Engineer: The target is a group-specific protein from Bacillales, with the sequence: MSILLKASFVYCGIEDETLLIGFADDEFETKEYVLFQKSLCIEDIPILNKVHITFNSESRSEYGGILRIILSRKLISIFLSKETARSLRVNESIDIEYDIDEKRYNTLISQFNRLNVDQEIAIEIK

The starting binder is a nanobody, with the sequence: QVQLQESGGGLVQAGGSLRLSCAASGNISSDLAMGWYRQAPGKEREFVAAIRGVGRTRYADSVKGRFTISRDNAKNTVYLQMNSLKPEDTAVYYCASVFLGYWGQGTQVTVSS

Modelled complex:
């Protein structure tokens, strides 16, 4: 199992009517991060309504292509289509470690369910 | 989209001071860090300072004790007070919310010996 990111900072919030779930290596001097975004408004262009994922820069991002997520107490495993993995320049299966308390973990679960309102992603909670 | 605009750069003699400002066009949650980065010609962009909320700060070792970052959330503005400036501080300074992917256009700081 390959660890892509050890996240010391986990963020869930809404910015400009967009739901954000983010994982960063450092809350101040961020060098690596994964960001999930979902518009809370229905967009006219259909692909813009899909879940967007970014790794480290906007040039490494894609709408859609998140096939499966396994969410565990200290680890999230993300399974991507070949096309999306290529866009992010990562493996098709990537892991993020985090260390958050139970309350923050329950919030994370709730926010991933909200992110997946259109049921694009097969989400498993372990 | 939030836009970031830096100001306050310029030419200053070594030992002098400058105060940079970064105005955000919209609100950015105080739960997210805002920071300053700099890039000298031919070098990679480097971290200078970051602030989360109004009191939690981090500084690069090269600027500790000389630079102070602060934030006015009511004005959506972040400041960098730069004291005891050295020629090595010469760079384009960028304001950023790296996590959200927001970067300013940069402001030039030139420190003459």
């Amino acid at each position: 199992m390959s660890i892509l990111l050890k996240a010391s900072f986990v963020y869930c919030g809404i910015e400009d009517e967009t739901l954000l779930i983010g994982f960063a290596d450092d809350e101040f001097e961020t060098k690596e991060y994964v960001l999930f975004q979902k518009s809370l408004c229905i967009e006219d262009i259909p692909i813009l309504n899909k879940v967007h994922i970014t790794f480290n820069s906007e040039s490494r991002s894609e709408y859609g292509g998140i096939l499966r997520i396994i969410l565990s107490r200290k680890l999230i495993s993300i399974f991507l289509s070949k096309e999306t993995a290529r866009s992010l320049r990562v493996n098709e299966s990537i892991d993020i470690e985090y260390d958050i308390d139970e309350k923050r973990y329950n919030t994370l679960i709730s926010q991933f369910n909200r992110l997946n309102v259109d049921q694009e992603i097969a989400i498993e909670i372990k | 989209q939030v836009q970031l605009q830096e100001s306050g750069g310029g030419l200053v003699q070594a030992g002098g001071s400058l105060r940079l400002s970064c105005a955000a066009s919209g609100n950015i949650s105080s739960d997210l860090a805002m920071g300053w980065y700099r890039q000298a010609p031919g070098k990679e962009r480097e971290f200078v300072a970051a602030i989360r909320g109004v009191g939690r700060t981090r500084y690069a070792d090269s600027v500790k004790g000389r630079f102070t970052i602060s934030r006015d959330n009511a004005k959506n503005t972040v400041y960098l007070q730069m004291n005891s400036l050295k020629p090595e501080d010469t760079a384009v300074y960028y304001c950023a919310s790296v996590f959200l992917g927001y970067w300013g256009q940069g402001t030039q700081v030139t420190v003459s010996s």

Where do they meet?

Analyst: The target offers a largely hydrophobic strand surface, including Phe9, Tyr11, Tyr33 and Leu35, and a loop where Phe28 sits among the acidic Asp26, Glu27 and Glu29. The binder's Leu32 in CDR1 and Phe99 in CDR3 cover the strands, while its CDR2 arginines 52, 56 and 58 face the loop. Numbering runs sequentially along each chain, without an antibody scheme. All structures and changes in binding here are computed, not measured.

Engineer: The first round changes binder phenylalanine 99 to lysine and leucine 100 to tyrosine, both in CDR3. What happens?

Analyst: The pair is predicted to destabilize the complex greatly. Phe99 lies against the target's Tyr11, Gly22, Phe23, Ala24, Tyr33 and Leu35, while Leu100 grazes its Leu20. The variant cannot be placed reliably. A charge on that hydrophobic surface is plausibly costly, but either substitution could be responsible.

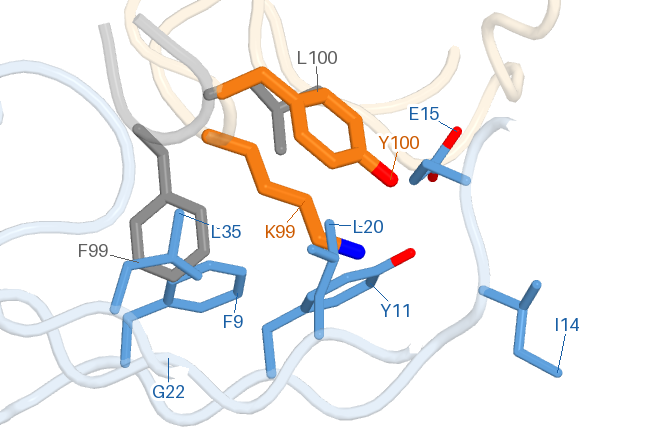
Phenylalanine 99 to lysine and leucine 100 to tyrosine are overlaid on the earlier pose, with old side chains gray, new ones orange, and target residues including Tyr11, Leu20 and Leu35 blue. Only one of the repeated predictions is pictured each time, with dashes for its possible hydrogen bonds; the text goes by what most predictions agree on, which may be fewer bonds.

Engineer: What about binder leucine 32 to glutamine with arginine 58 to threonine?

Analyst: That ranks far lower than the parent sequence, meaning the best design so far, here the starting one. Leu32 rests on the target's Phe9 and Tyr11, and Arg58 contacts its Phe28 and forms a salt bridge with its Asp26. No dependable arrangement emerges to show which substitution matters.

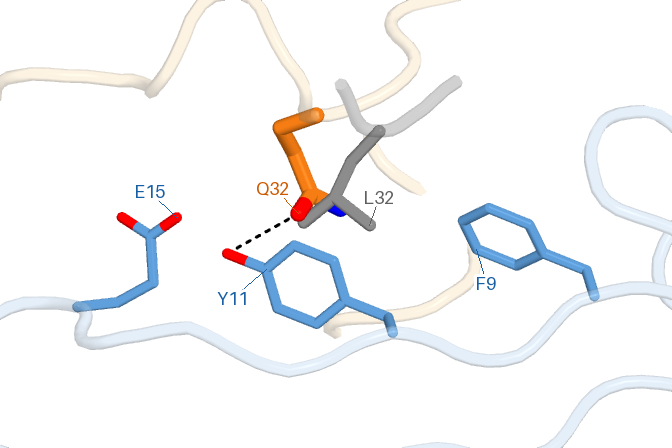
Leucine 32 to glutamine is shown with target Phe9, Tyr11 and Glu15.

Engineer: And binder arginine 58 to leucine, alone?

Analyst: It is predicted to impair binding severely, and the binder's placement becomes uncertain. Leucine cannot pair with target Asp26 and may not reach Phe28 as arginine does. I infer that length, positive charge or both matter here.

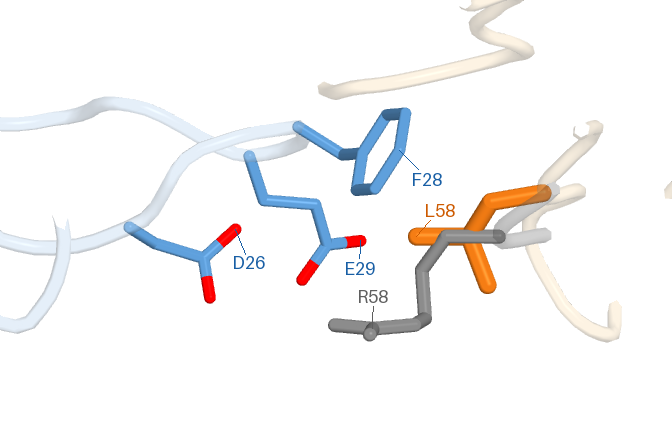
Arginine 58 to leucine is shown with target Asp26, Phe28 and Glu29.

Engineer: How does binder leucine 32 to isoleucine fare?

Analyst: It is predicted to be neutral, so the parent sequence stays. Isoleucine keeps the contact with target Tyr11 but loses Phe9, which binder Arg52 now touches. A similarly sized hydrophobic side chain seems acceptable.

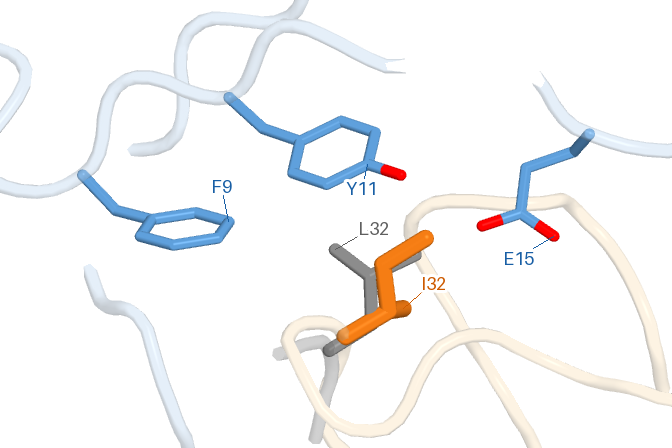
Leucine 32 to isoleucine appears beside target Phe9, Tyr11 and Glu15.

Engineer: Next is binder leucine 32 to aspartate with arginine 56 to leucine.

Analyst: Together they are predicted to be strongly deleterious. In the parent sequence, Arg56 forms a salt bridge with target Glu27 and leans on Phe28. The variant has no trustworthy geometry. Aspartate would bring a charge to the target's Phe9 and Tyr11 rings, a plausible penalty that this round does not isolate.

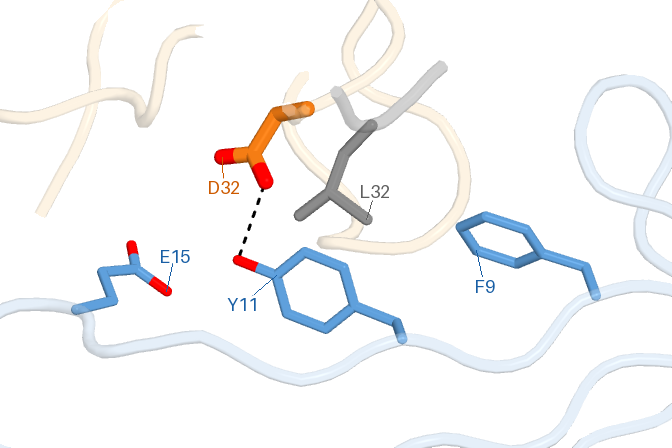
Leucine 32 to aspartate is drawn with target Phe9, Tyr11 and Glu15.

Engineer: What does binder arginine 56 to aspartate do?

Analyst: It ranks about the same and is not kept. The salt bridge to target Glu27 disappears, while contact with Phe28 survives. Since even charge reversal is tolerated, that bridge appears to contribute little in this design.

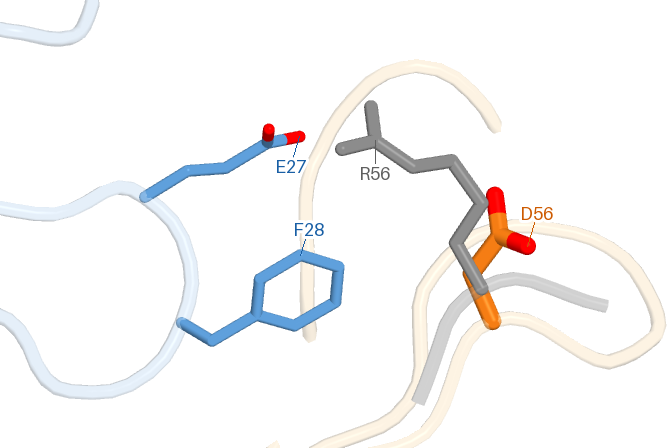
Arginine 56 to aspartate is shown with target Glu27 and Phe28.

Engineer: And binder leucine 32 to phenylalanine with arginine 58 to glutamate?

Analyst: The prediction is a greatly destabilized complex, with no clear binding position. Glutamate could repel target Asp26, and a cost for losing Arg58 fits the earlier rounds. The effect of the larger ring at position 32 cannot be separated out.

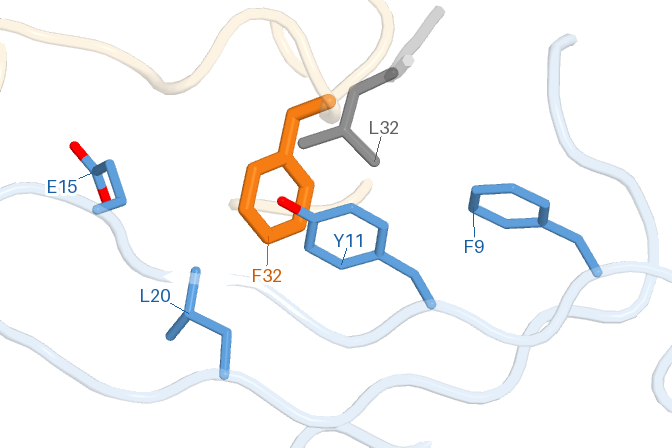
Leucine 32 to phenylalanine appears with target Phe9, Tyr11, Glu15 and Leu20.

Engineer: What about binder leucine 32 to glycine?

Analyst: That is predicted to impair binding. Glycine has no side chain to cover target Phe9 and Tyr11, and it may loosen CDR1. Both explanations are inferences, because the variant's placement is unresolved.

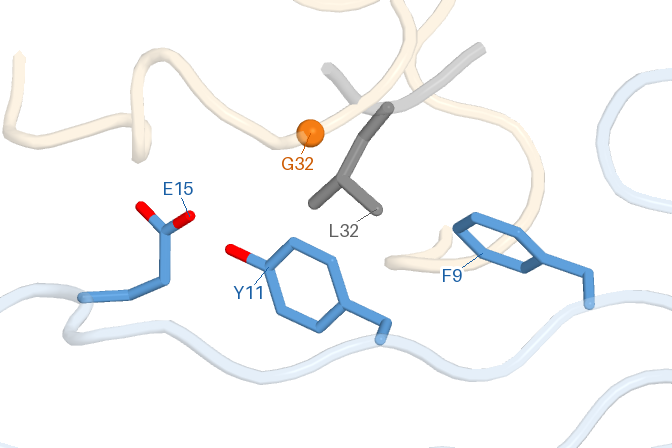
Leucine 32 to glycine is shown beside target Phe9, Tyr11 and Glu15.

Engineer: How does binder leucine 100 to asparagine compare?

Analyst: It ranks far lower. Leu100 only brushes target Leu20, and the variant yields no reliable model, so the contacts do not explain a loss this large.

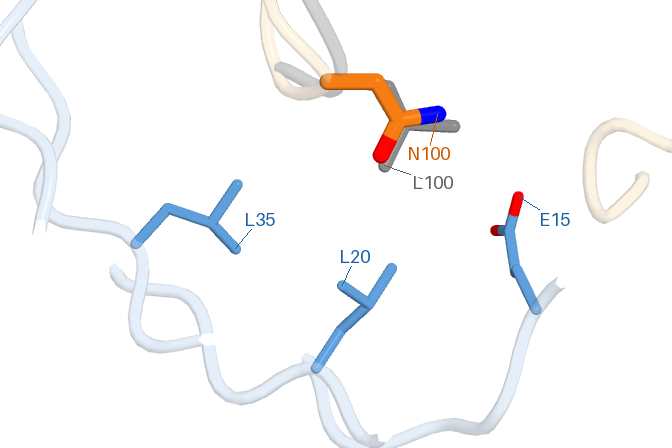
Leucine 100 to asparagine is drawn with target Glu15, Leu20 and Leu35.

Engineer: The next round changes binder aspartate 31 to alanine in CDR1 and valine 98 to tryptophan in CDR3.

Analyst: This combination is predicted to be highly deleterious. Asp31 scarcely reaches the target's Phe9 and Tyr11, while Val98 sits against its Thr30. Tryptophan may be too bulky there, but the new contacts are uncertain and the alanine could also contribute.

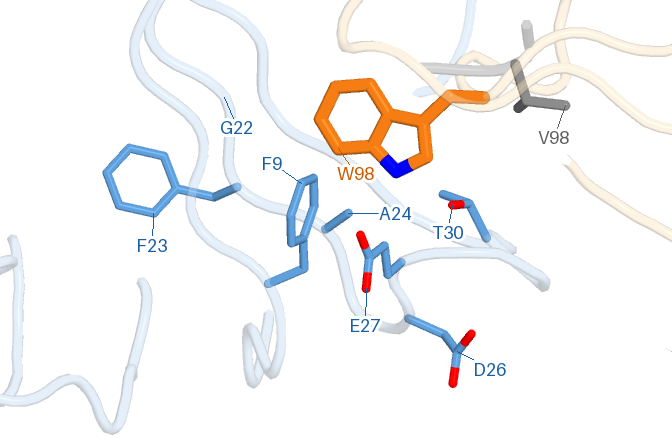
Valine 98 to tryptophan appears among target residues including Phe9, Ala24 and Thr30.

Engineer: What happens with binder arginine 52 to valine?

Analyst: It is predicted to improve binding greatly, and this variant becomes the parent sequence. Arginine touches target Glu27 and Phe28 and forms a salt bridge with Glu27. Valine touches both without the bridge. A compact hydrophobic side chain may supply that packing without the cost of immobilizing a long, charged one and stripping its water.

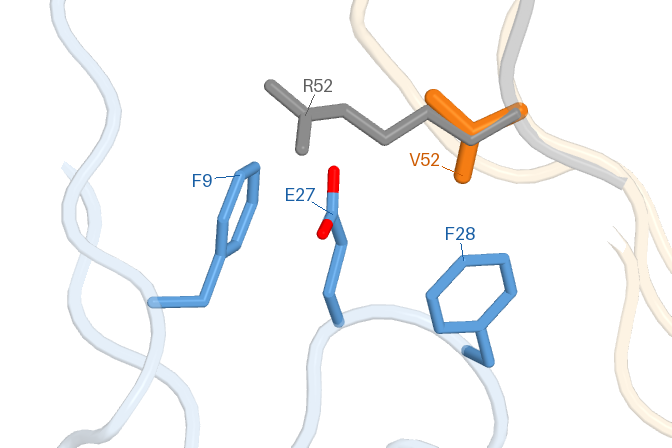
Arginine 52 to valine is shown with target Phe9, Glu27 and Phe28.

Engineer: With Val52 in place, what about binder glycine 55 to aspartate and phenylalanine 99 to leucine?

Analyst: The pair is predicted to stabilize the complex, and both substitutions carry forward. Position 55, in CDR2, has no persistent target contact before or after. Leu99 retains target Tyr11 and Tyr33 but gives up Gju22, Ala24 and Leu35. The contacts do not explain the gain, and neither substitution can take the credit alone.

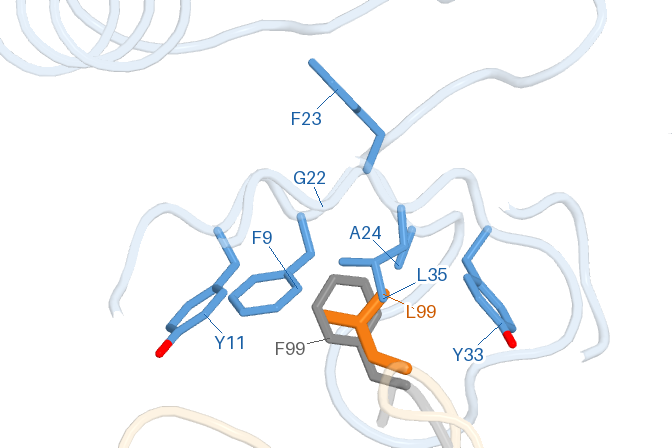
Phenylalanine 99 to leucine is drawn with target residues including Tyr11, Tyr33 and Leu35.

Engineer: From there, how do binder arginine 56 to lysine and leucine 99 to tyrosine fare?

Analyst: They rank far lower than the new parent sequence. Lys56 keeps target Phe28 but loses the Glu27 salt bridge. Tyr99 adds contacts with target Phe9, Gly22 and Ala24, plus hydrogen bonds to the backbone of Gly22 and Phe23. Burying its hydroxyl may cost more than those bonds repay, though the lysine could share the blame.

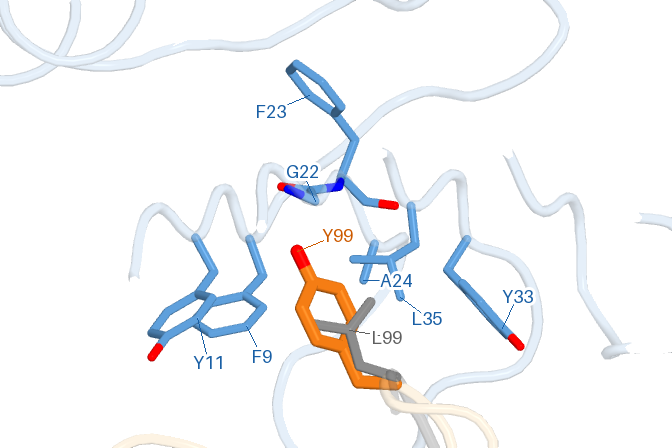
Leucine 99 to tyrosine appears with target residues including Phe9, Tyr11, Gly22 and Phe23.

Engineer: And binder alanine 50 to tryptophan with arginine 56 to isoleucine, both in CDR2?

Analyst: Binding is predicted to be severely impaired. Both original residues touch target Phe28, and Arg56 also pairs with Glu27. The variant has no well-defined placement. Tryptophan may crowd Phe28 where alanine fits, but its effect is not isolated.

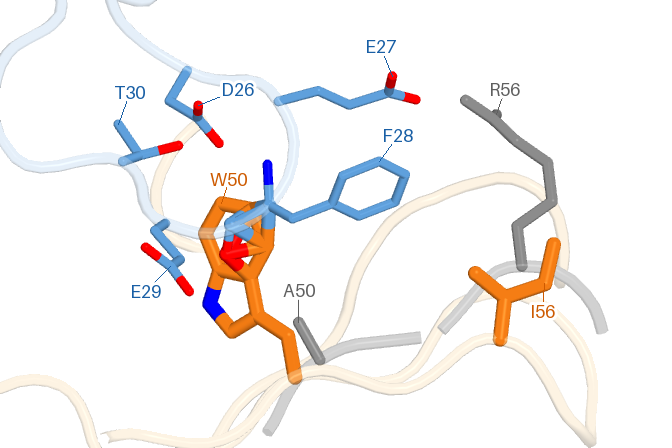
Alanine 50 to tryptophan and arginine 56 to isoleucine are shown with target Asp26 through Thr30.

Engineer: What about binder serine 29 to aspartate, in CDR1, with valine 98 to leucine?

Analyst: They are predicted to destabilize the complex greatly. Asp29 keeps serine's backbone hydrogen bond to target Glu15 and gains packing and a hydrogen bond with Tyr11, but puts its negative charge near that of Glu15. Leu98 retains target Thr30 and loses the Tyr33 contact that valine makes in this parent sequence. Repulsion, poorer fit or both may outweigh the additions.

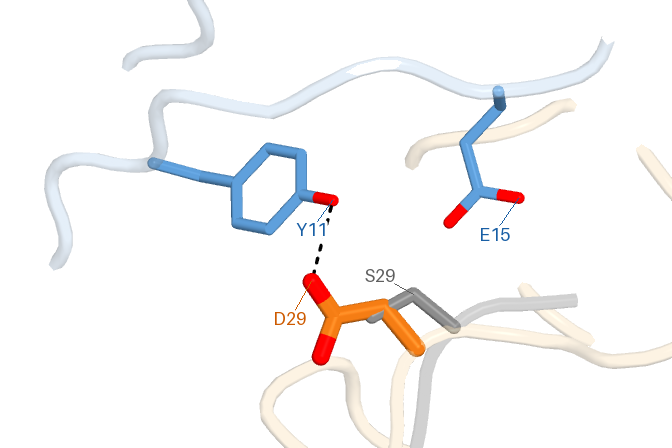
Serine 29 to aspartate is drawn with target Tyr11 and Glu15.

Engineer: How does binder leucine 99 to tryptophan do?

Analyst: It is predicted to be deleterious. Tryptophan spreads over target Phe9, Tyr11, Gly22, Phe23, Ala24 and Thr30, and hydrogen bonds to Thr30. However, it loses Tyr33, and binder Leu32 loses target Phe9. The large ring seems to gain its contacts at the expense of existing packing.

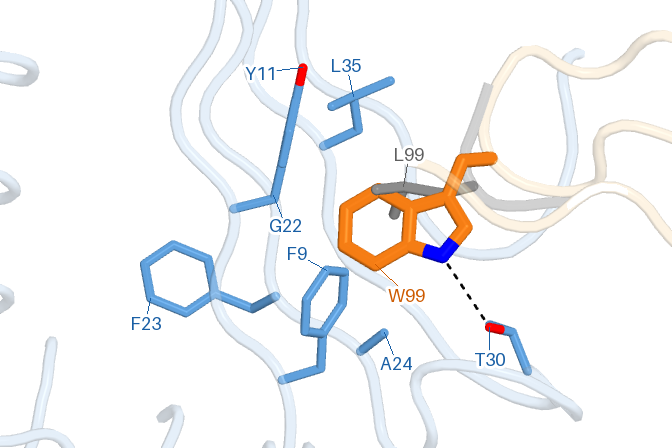
Leucine 99 to tryptophan appears with target residues including Phe9, Tyr11 and Thr30.

Engineer: Which design is best overall?

Analyst: The one carrying arginine 52 to valine, glycine 55 to aspartate and phenylalanine 99 to leucine. It ranks far higher than the start, and its interface is predicted with confidence. Its sequence is: QVQLQESGGGLVQAGGSLRLSCAASGNISSDLAMGWYRQAPGKEREFVAAIVGVDRTRYADSVKGRFTISRDNAKNTVYLQMNSLKPEDTAVYYCASVLLGYWGQGTQVTVSS

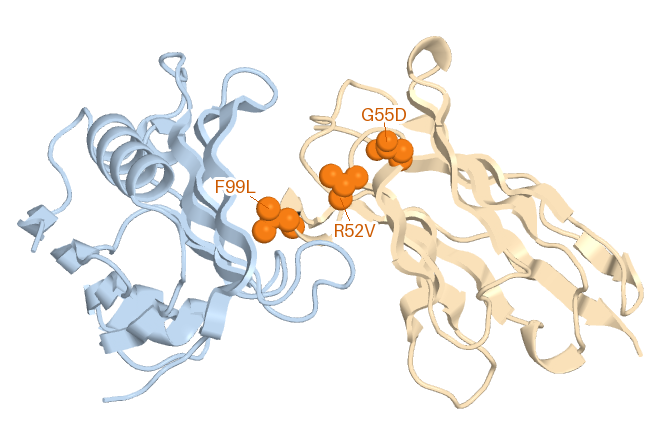
The whole final complex has the target in pale blue and the binder in pale orange, with side chains that differ from the start as orange spheres.

Engineer: So what does this target want from a binder?

Analyst: At the target's loop, the predictions favor surrounding Phe28 with binder Ala50, Val52, Arg56 and Arg58, while framework Phe47 meets target Glu29. Compact valine at 52 is the clearest single gain. Charge needs judging position by position: 56 tolerates aspartate in the starting design, whereas every variant replacing Arg58 ranks far lower, even though the final model lacks its salt bridge.

On the strands, they favor moderately sized hydrophobic side chains: binder Leu32 against target Phe9 and Tyr11, with isoleucine tolerated, and binder Val98 and Leu99 against target Tyr33. They also favor keeping binder Leu100 despite its marginal contact. Avoid glycine at 32, asparagine at 100 and tryptophan at 99. Paired substitutions warn, less conclusively, against polar residues at 32, lysine or tyrosine at 99, extra bulk at 50 or 98, and negative charge near target Glu15. On this surface, more contacts alone do not mean better predicted binding.